Tuning an antibody against a bacterial ferredoxin

The target is a bacterial ferredoxin, a member of a family of small iron–sulfur proteins that carry electrons.

Target sequence: MDNDPFQSLVKKLKIKPGVKHIFLCADQRRAKCCSYEDGMKSWDYLKNRTAELVREEKINVLRTKANCLRFCFKGPIIVIYPDAVWYHSCTPVVIEKILERHIKQGKVVKEYEINLRFLGKK

The site is mostly helical and rich in charged side chains. One stretch runs from K41 to E57 and continues into a loop at K58 and I59, while another runs from P92 to Q105. The binder is an antibody Fv.

Starting design: VH: EVQLVESGGGLVQPGGSLRLSCAASGFTFSIYGMSWVRQAPGKGLEWVSVIYIKGNTKYADSVKGRFTISRHNSKNTLYLQMNSLRAEDTAVYYCARKSPILDVWGQGTTVTVSS VL: DIVMTQSPSFLSASVGDRVTITCRASQGLREYGSAWYQQKPGKAPKLLIYAFSTLQSGVPSRFSGSGSGTEFTLTISSLQPEDFATYYCQQHKLGRSITFGQGTKLEIK

Modelled complex:
Amino acid sequence: MDNDPFQSLVKKLKIKPGVKHIFLCADQRRAKCCSYEDGMKSWDYLKNRTAELVREEKINVLRTKANCLRFCFKGPIIVIYPDAVWYHSCTPVVIEKILERHIKQGKVVKEYEINLRFLGKK
Amino acid sequence: EVQLVESGGGLVQPGGSLRLSCAASGFTFSIYGMSWVRQAPGKGLEWVSVIYIKGNTKYADSVKGRFTISRHNSKNTLYLQMNSLRAEDTAVYYCARKSPILDVWGQGTTVTVSS
Amino acid sequence: DIVMTQSPSFLSASVGDRVTITCRASQGLREYGSAWYQQKPGKAPKLLIYAFSTLQSGVPSRFSGSGSGTEFTLTISSLQPEDFATYYCQQHKLGRSITFGQGTKLEIK
Repeated sequence: MDNDPFQSLVKKLKIKPGVKHIFLCADQRRAKCCSYEDGMKSWDYLKNRTAELVREEKINVLRTKANCLRFCFKGPIIVIYPDAVWYHSCTPVVIEKILERHIKQGKVVKEYEINLRFLGKK
Repeated sequence: EVQLVESGGGLVQPGGSLRLSCAASGFTFSIYGMSWVRQAPGKGLEWVSVIYIKGNTKYADSVKGRFTISRHNSKNTLYLQMNSLRAEDTAVYYCARKSPILDVWGQGTTVTVSS
Repeated sequence: DIVMTQSPSFLSASVGDRVTITCRASQGLREYGSAWYQQKPGKAPKLLIYAFSTLQSGVPSRFSGSGSGTEFTLTISSLQPEDFATYYCQQHKLGRSITFGQGTKLEIK
């Protein structure tokens, strides 16, 4: 148990059902949803801010840079699982709103939510 | 109207103690980190301390061991307990909301440490 | 801790001028944690710009910012009478104290 590297990593990352995981499209070779520069600006913000949330504020959240989320309009694009909520126009300002409201309070930032009628989520 | 209003400043002798309060309104206080920043007369800004939503804290080296930041979320109030005060602690003390930098500031409360 | 140095410390300019204030850090910067503040005498600081170039809500568009490496800047494209104030930069890096620059006093010529 104590020497199991999978259990050590799971404990370190605090992976468990329900932990929120933020995926951001960035670092794409072709700038479809936003410029490369805008995507990487948003990724650097998300990376550093989530590190502060976890390390200093003790708020558990995971993040991943995805080269492309196949949603090529009004980027940068974020999706958050397990909530399955998608956000457009994810500049650093919008990312901060998502972190403060969605991650900390569980409240969707509706002004930037992509309306997915197919999924029926609100 | 996000507002922060500091109080509790005054004149105190070296070695004395003082407790500052910061009343918050117009926002959900419990989900933001809060900081104290001070400014000595004619001088620049100096960060003093931060408290995050889980209660963990950080301090500037100049105040470690003498100052204690705390918060009471149900009262929407931030505190700074200042002990063993020195002349160099004389300043206007601002409370500020961290989101993620200091986006909202109070108008300050003045602390004067003098014999 | 990160040492922040602003240049210039004093700037004399006329209404309508374009001015640039530079903040240099002793260590590499990240976009996260950078900010610019304006402070008028007897008043609290006011946030202008954060994350190098993001304009705070309600701040006039004549204010802009940029940054890379160990340096970031505040630019005012056409000075207005209300822009004469002291400007402070700020940096915060994960695991470090928040640090302010020493200030730049912008005076009317």

Numbering is sequential along each chain, not by an antibody scheme. Antibody residues carry a VH or VL label, and unlabelled residues belong to the target. Every structure and outcome here is computed, and none has been measured. Each mutant is built on the best design so far and compared with it.

1. VH Y52R, VL E31R and VL L94R together are predicted to destabilize the complex severely. The old residues all touch the target: VH Y52 at E56 and E57, VL E31 at K41, and VL L94 from A51 to E56. The mutant has no reliable pose, though arginines near K41 and R55 could plausibly be repelled. The starting design stays.

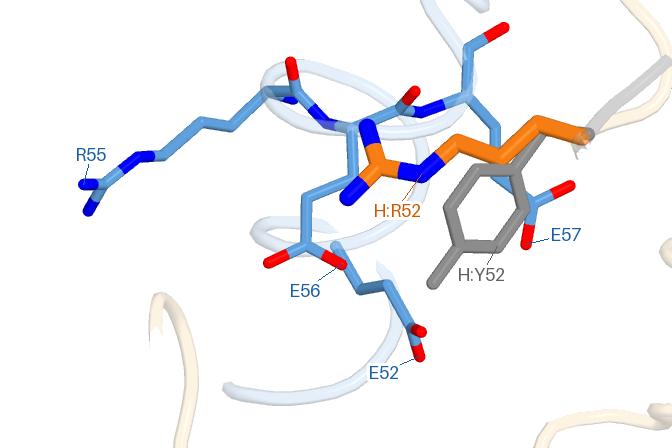
VH Y52R near target E52, R55, E56 and E57, with the mutant laid onto the earlier pose (old side chain gray, new orange, target blue). The close-ups each come from a single predicted structure, whose polar contacts are dashed; the text goes by what most predictions agree on, which may be fewer bonds.

2. VH I53T, in CDR-H2, is predicted to stabilize the complex. The isoleucine rests against I59, whereas threonine only grazes E57 and I59. No new bond explains the gain, but a smaller, polar side chain may suit this charged edge. The mutation is kept.

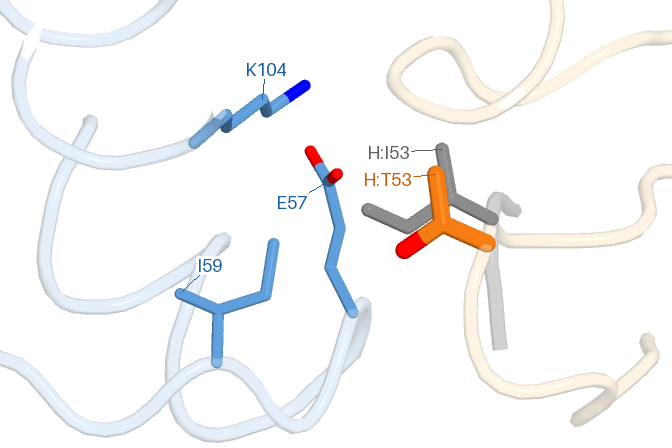
VH I53T with target E57, I59 and K104.

3. With VH K98A, in CDR-H3, the prediction is a heavily destabilized complex. The lysine forms a salt bridge with E52 that alanine cannot make, and the mutant finds no dependable pose. As the only change, it suggests that this charge pair anchors the interface. The lysine stays.

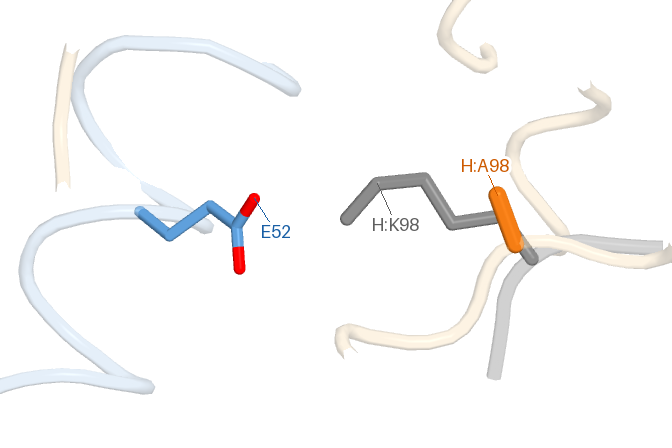
VH K98A beside target E52.

4. Combining VH Y32R, VL R30Y and VL L94K is predicted to destabilize the complex. VH R32 gains a salt bridge with E100, but VL Y30 merely leans on N48, where arginine made a hydrogen bond. VL K94 loses the leucine's contacts with E52 and E56 and brings a positive charge close to R55. Those costs may outweigh the new bridge, and the set is dropped.

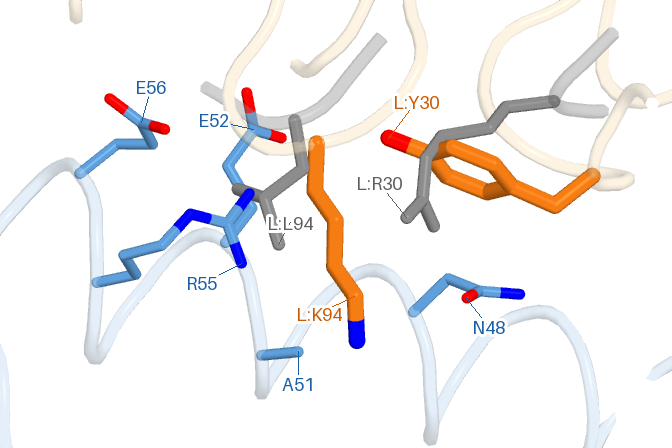
VL L94K and VL R30Y with target N48, A51, E52, R55 and E56.

5. The pair VH I31S and VH K98I is predicted to destabilize the complex greatly. VH S31 still touches Q105 but loses the backbone hydrogen bond to K104. VH I98 gives up the E52 salt bridge and just brushes E100, and several other contacts disappear. Neither change is kept, and the result again points to a need for charge at VH 98.

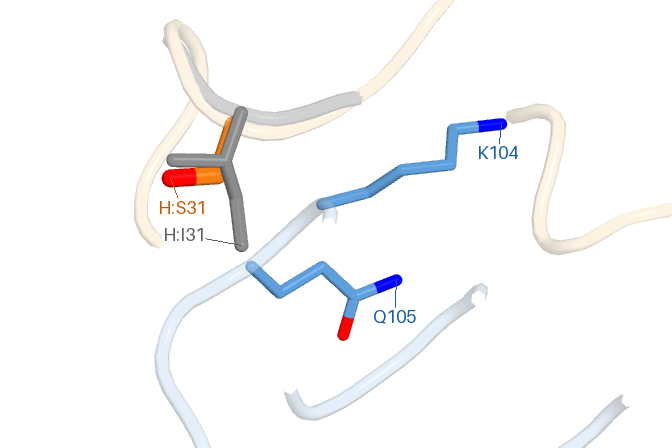
VH I31S near target K104 and Q105, with the old binder laid onto the new pose.

6. VH K58R with VH S99R is predicted to stabilize the complex. VH 58 keeps its salt bridge with E56, while VH 99 turns a hydrogen bond with E100 into a salt bridge. Elsewhere, VH N56 gains a hydrogen bond to E56 and VL E31 pairs with K41. Better charge matching is a likely reason, though the two mutations cannot be separated. Both carry forward.

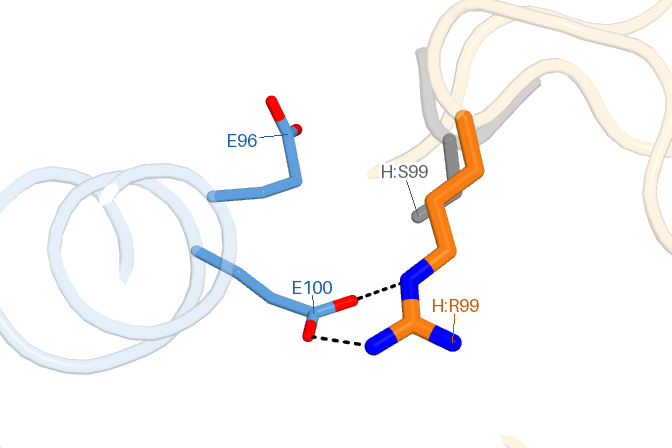
VH S99R with target E96 and E100.

7. For VL L94I, in CDR-L3, predicted stability is essentially unchanged. Isoleucine keeps the leucine's contacts with A51, E52 and R55 and trades E56 for N48. Either shape seems able to lie along this helix, and leucine stays for now.

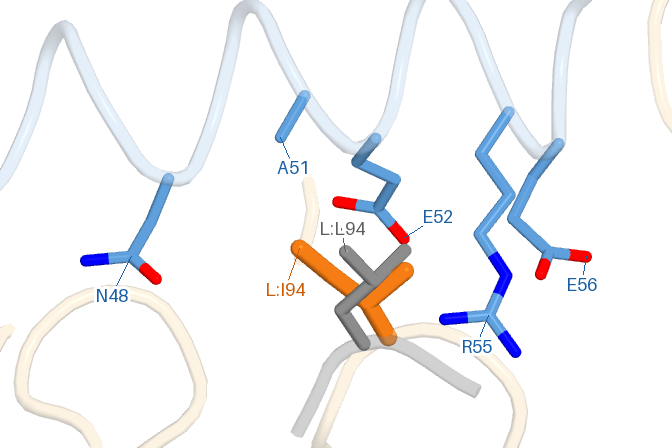
VL L94I against target N48, A51, E52, R55 and E56.

8. VH R99F plus VL G95Q is predicted to destabilize the complex sharply. Phenylalanine cannot replace the arginine's salt bridge with E100, and glutamine adds bulk where glycine skims E56. Either could be responsible, and no trustworthy pose emerges to tell them apart. Both are discarded.

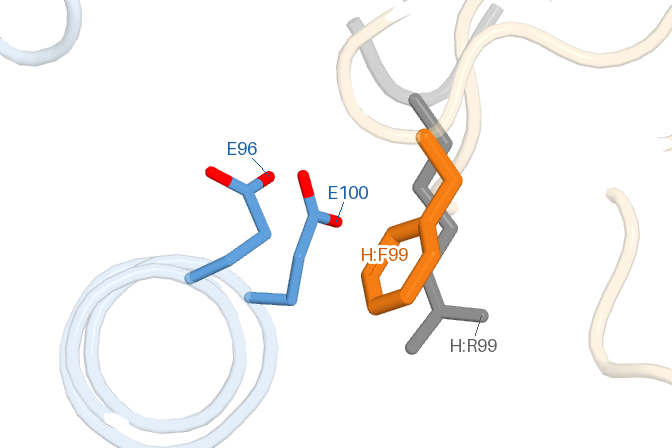
VH R99F near target E96 and E100.

9. Together, VH G33P, VL R30K and VL L94I are predicted to stabilize the complex. VH P33 settles against E57, where glycine had no lasting contact, and may also stiffen CDR-H1. VL 30 hardly touches N48 before or after, and VL I94 again trades E56 for N48. Since that swap made no difference alone, the gain probably involves the other mutations. All three are adopted.

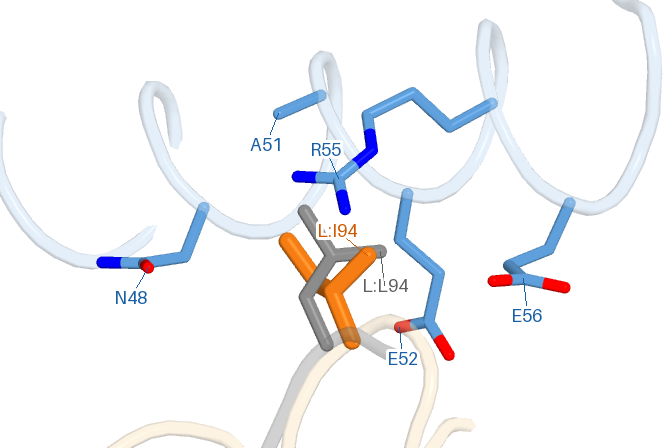
VL L94I alongside target N48, A51, E52, R55 and E56.

10. A mutant with VH N56L, VH I101A and VL F52A is predicted to stabilize the complex. VH 56 loses its hydrogen bond to the E56 backbone, and neither alanine position touches the target steadily, before or after. Any benefit therefore looks indirect. VH T53 now hydrogen-bonds to E57, VL Y32 does so to E52, and VH P100 meets Y45, although the VL E31–K41 bridge and a VL H92–E52 hydrogen bond are lost. This becomes the best design so far.

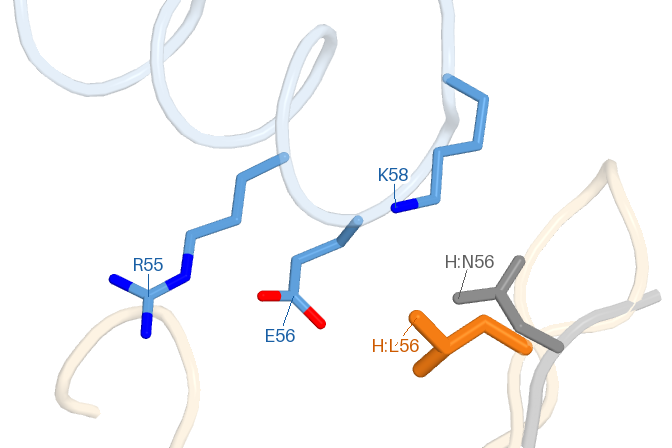
VH N56L near target R55, E56 and K58.

11. VH R58K, VL Y32W and VL A51G are jointly predicted to destabilize the complex. VH K58 still pairs with E56. VL W32 gains a hydrogen bond to N48 but loses the tyrosine's bond to E52 and its contacts with Y45 and R49. VL G51 and VH P100 also leave Y45, so poorer coverage of that ring may be the cost. None is retained.

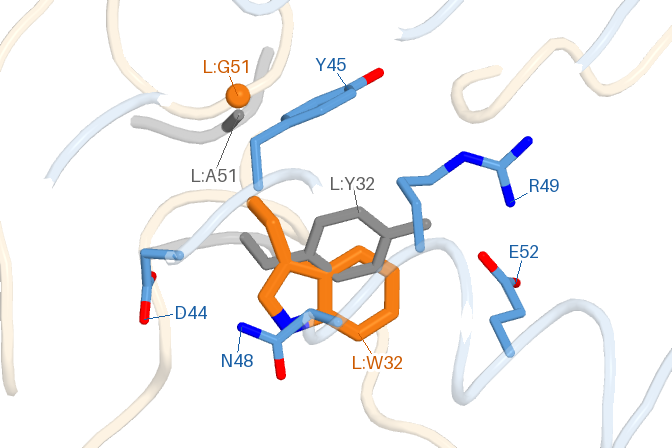
VL Y32W and VL A51G with target D44, Y45, N48, R49 and E52.

12. Making VH I31F, VH Y52N and VL Y32F is predicted to destabilize the complex markedly. VH F31 keeps the same contacts, and VH N52 even adds a hydrogen bond to the E56 backbone. VL F32 fits like tyrosine but lacks the hydroxyl that bonds to E52, and VH K54 loses its bond to the K58 backbone. These modest shifts do not fully explain so large a drop. The set is rejected.

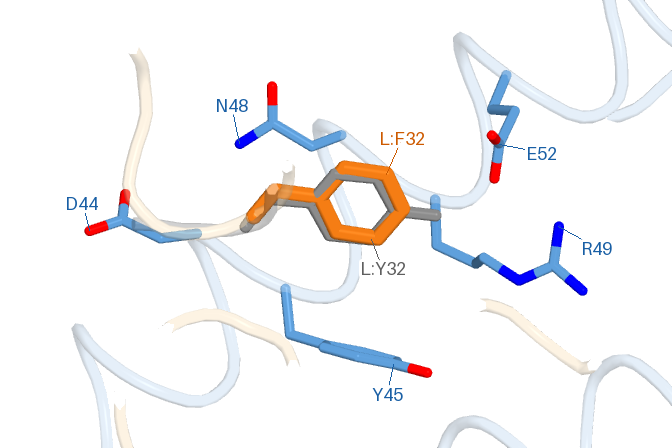
VL Y32F among target D44, Y45, N48, R49 and E52.

13. VL H92Q and VL I94L leave the predicted stability about where it was. VL 92 only skirts E52 in either form. Leucine at VL 94 reaches A51, R55 and E56 but lets go of N48, so touching more residues brings no evident benefit. The best design so far stands.

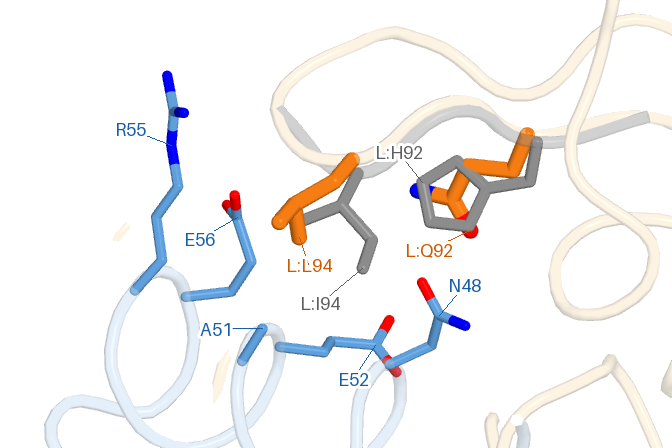
VL I94L and VL H92Q with target N48, A51, E52, R55 and E56.

14. Two glutamines, VH R99Q and VL Y32Q, are predicted to destabilize the complex. VH Q99 exchanges the E100 salt bridge for hydrogen bonds to E96 and K104. VL Q32 keeps N48 and R49 but loses Y45 and E52, and the VH R58–E56 bridge also goes. Neutral amides seem a poor substitute for the charge and the ring, and both are dropped.

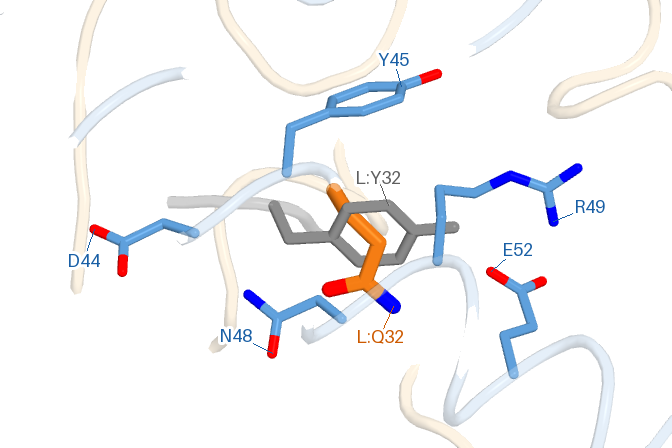
VL Y32Q near target D44, Y45, N48, R49 and E52.

15. With VH Y32R, VH K54R and VL A51V, the complex is predicted to be strongly destabilized. VH R32 forms a salt bridge with E100 but sits near the like charge of K104. VH R54 loses the hydrogen bond to the K58 backbone. VL V51 still touches Y45, yet VH P100 no longer does and VL S53 loses its bond to K41, perhaps because valine crowds the area. Nothing carries forward.

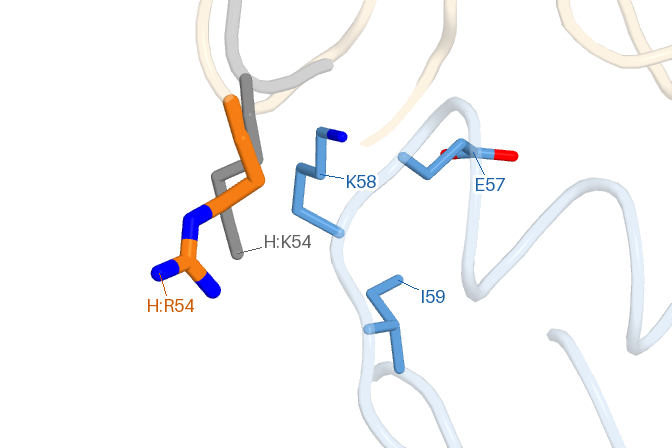
VH K54R beside target E57, K58 and I59.

16. VH R99K, VL Y32R and VL I94L are predicted to destabilize the complex as a group. VH K99 keeps the E100 bridge but not the E96 contact, and VL L94 lies much as it did in mutant 13. VL R32 abandons the tyrosine's broad footprint for a faint touch on N48, and the VH K98–E52 bridge disappears. Losing both bonds to E52 is a plausible cause, and the mutations are not kept.

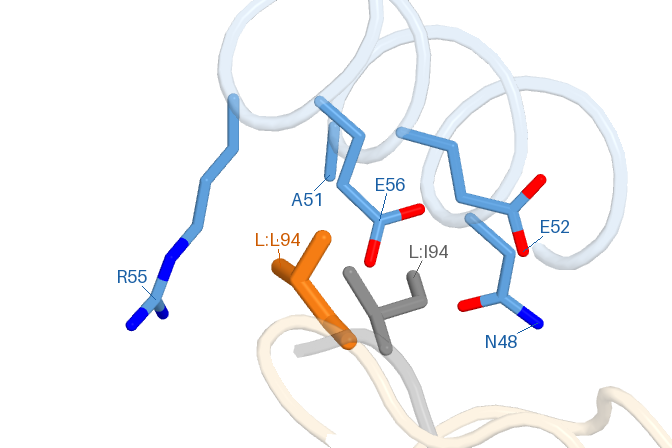
VL I94L next to target N48, A51, E52, R55 and E56.

The best design overall is mutant 10, which is predicted to form a far more stable complex than the starting design, with a confidently modelled interface. It carries VH G33P, I53T, N56L, K58R, S99R and I101A, plus VL R30K, F52A and L94I.

Final design: VH: EVQLVESGGGLVQPGGSLRLSCAASGFTFSIYPMSWVRQAPGKGLEWVSVIYTKGLTRYADSVKGRFTISRHNSKNTLYLQMNSLRAEDTAVYYCARKRPALDVWGQGTTVTVSS VL: DIVMTQSPSFLSASVGDRVTITCRASQGLKEYGSAWYQQKPGKAPKLLIYAASTLQSGVPSRFSGSGSGTEFTLTISSLQPEDFATYYCQQHKIGRSITFGQGTKLEIK

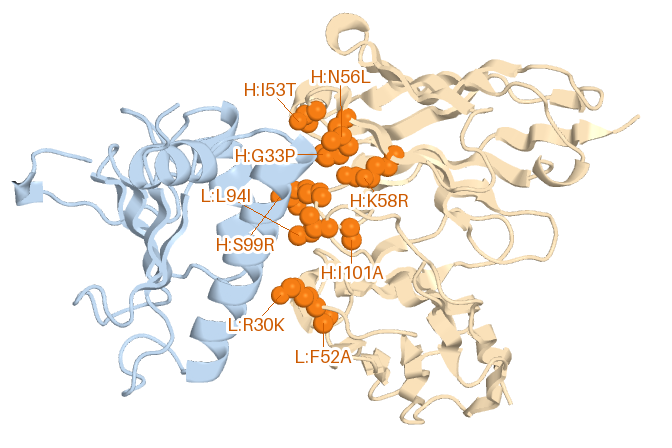
The whole final complex, with the target pale blue, the binder pale orange and side chains that differ from the start as orange spheres.

The predictions favor a binder that meets this target's glutamates with well-placed positive charges: lysine at VH 98 for E52, arginine at VH 99 for E100, and arginine at VH 58 for E56. The evidence is clearest for VH K98, whose loss alone is very costly. They also favor tyrosine at VL 32, covering Y45, N48 and R49 while bonding to E52, and tyrosines at VH 32 and VH 52, although these were only replaced alongside other mutations. Threonine at VH 53 and proline at VH 33 appear to suit E57, alanine at VL 51 suits Y45, and VL 94 accepts leucine or isoleucine.

The changes to avoid, according to the models, are those that remove the salt bridges, uncover Y45 or strip E52 of its partners. Extra positive charge is no general remedy, since the mutants that place it at VL 94, near R55, or at VH 32, near K104, all fare worse.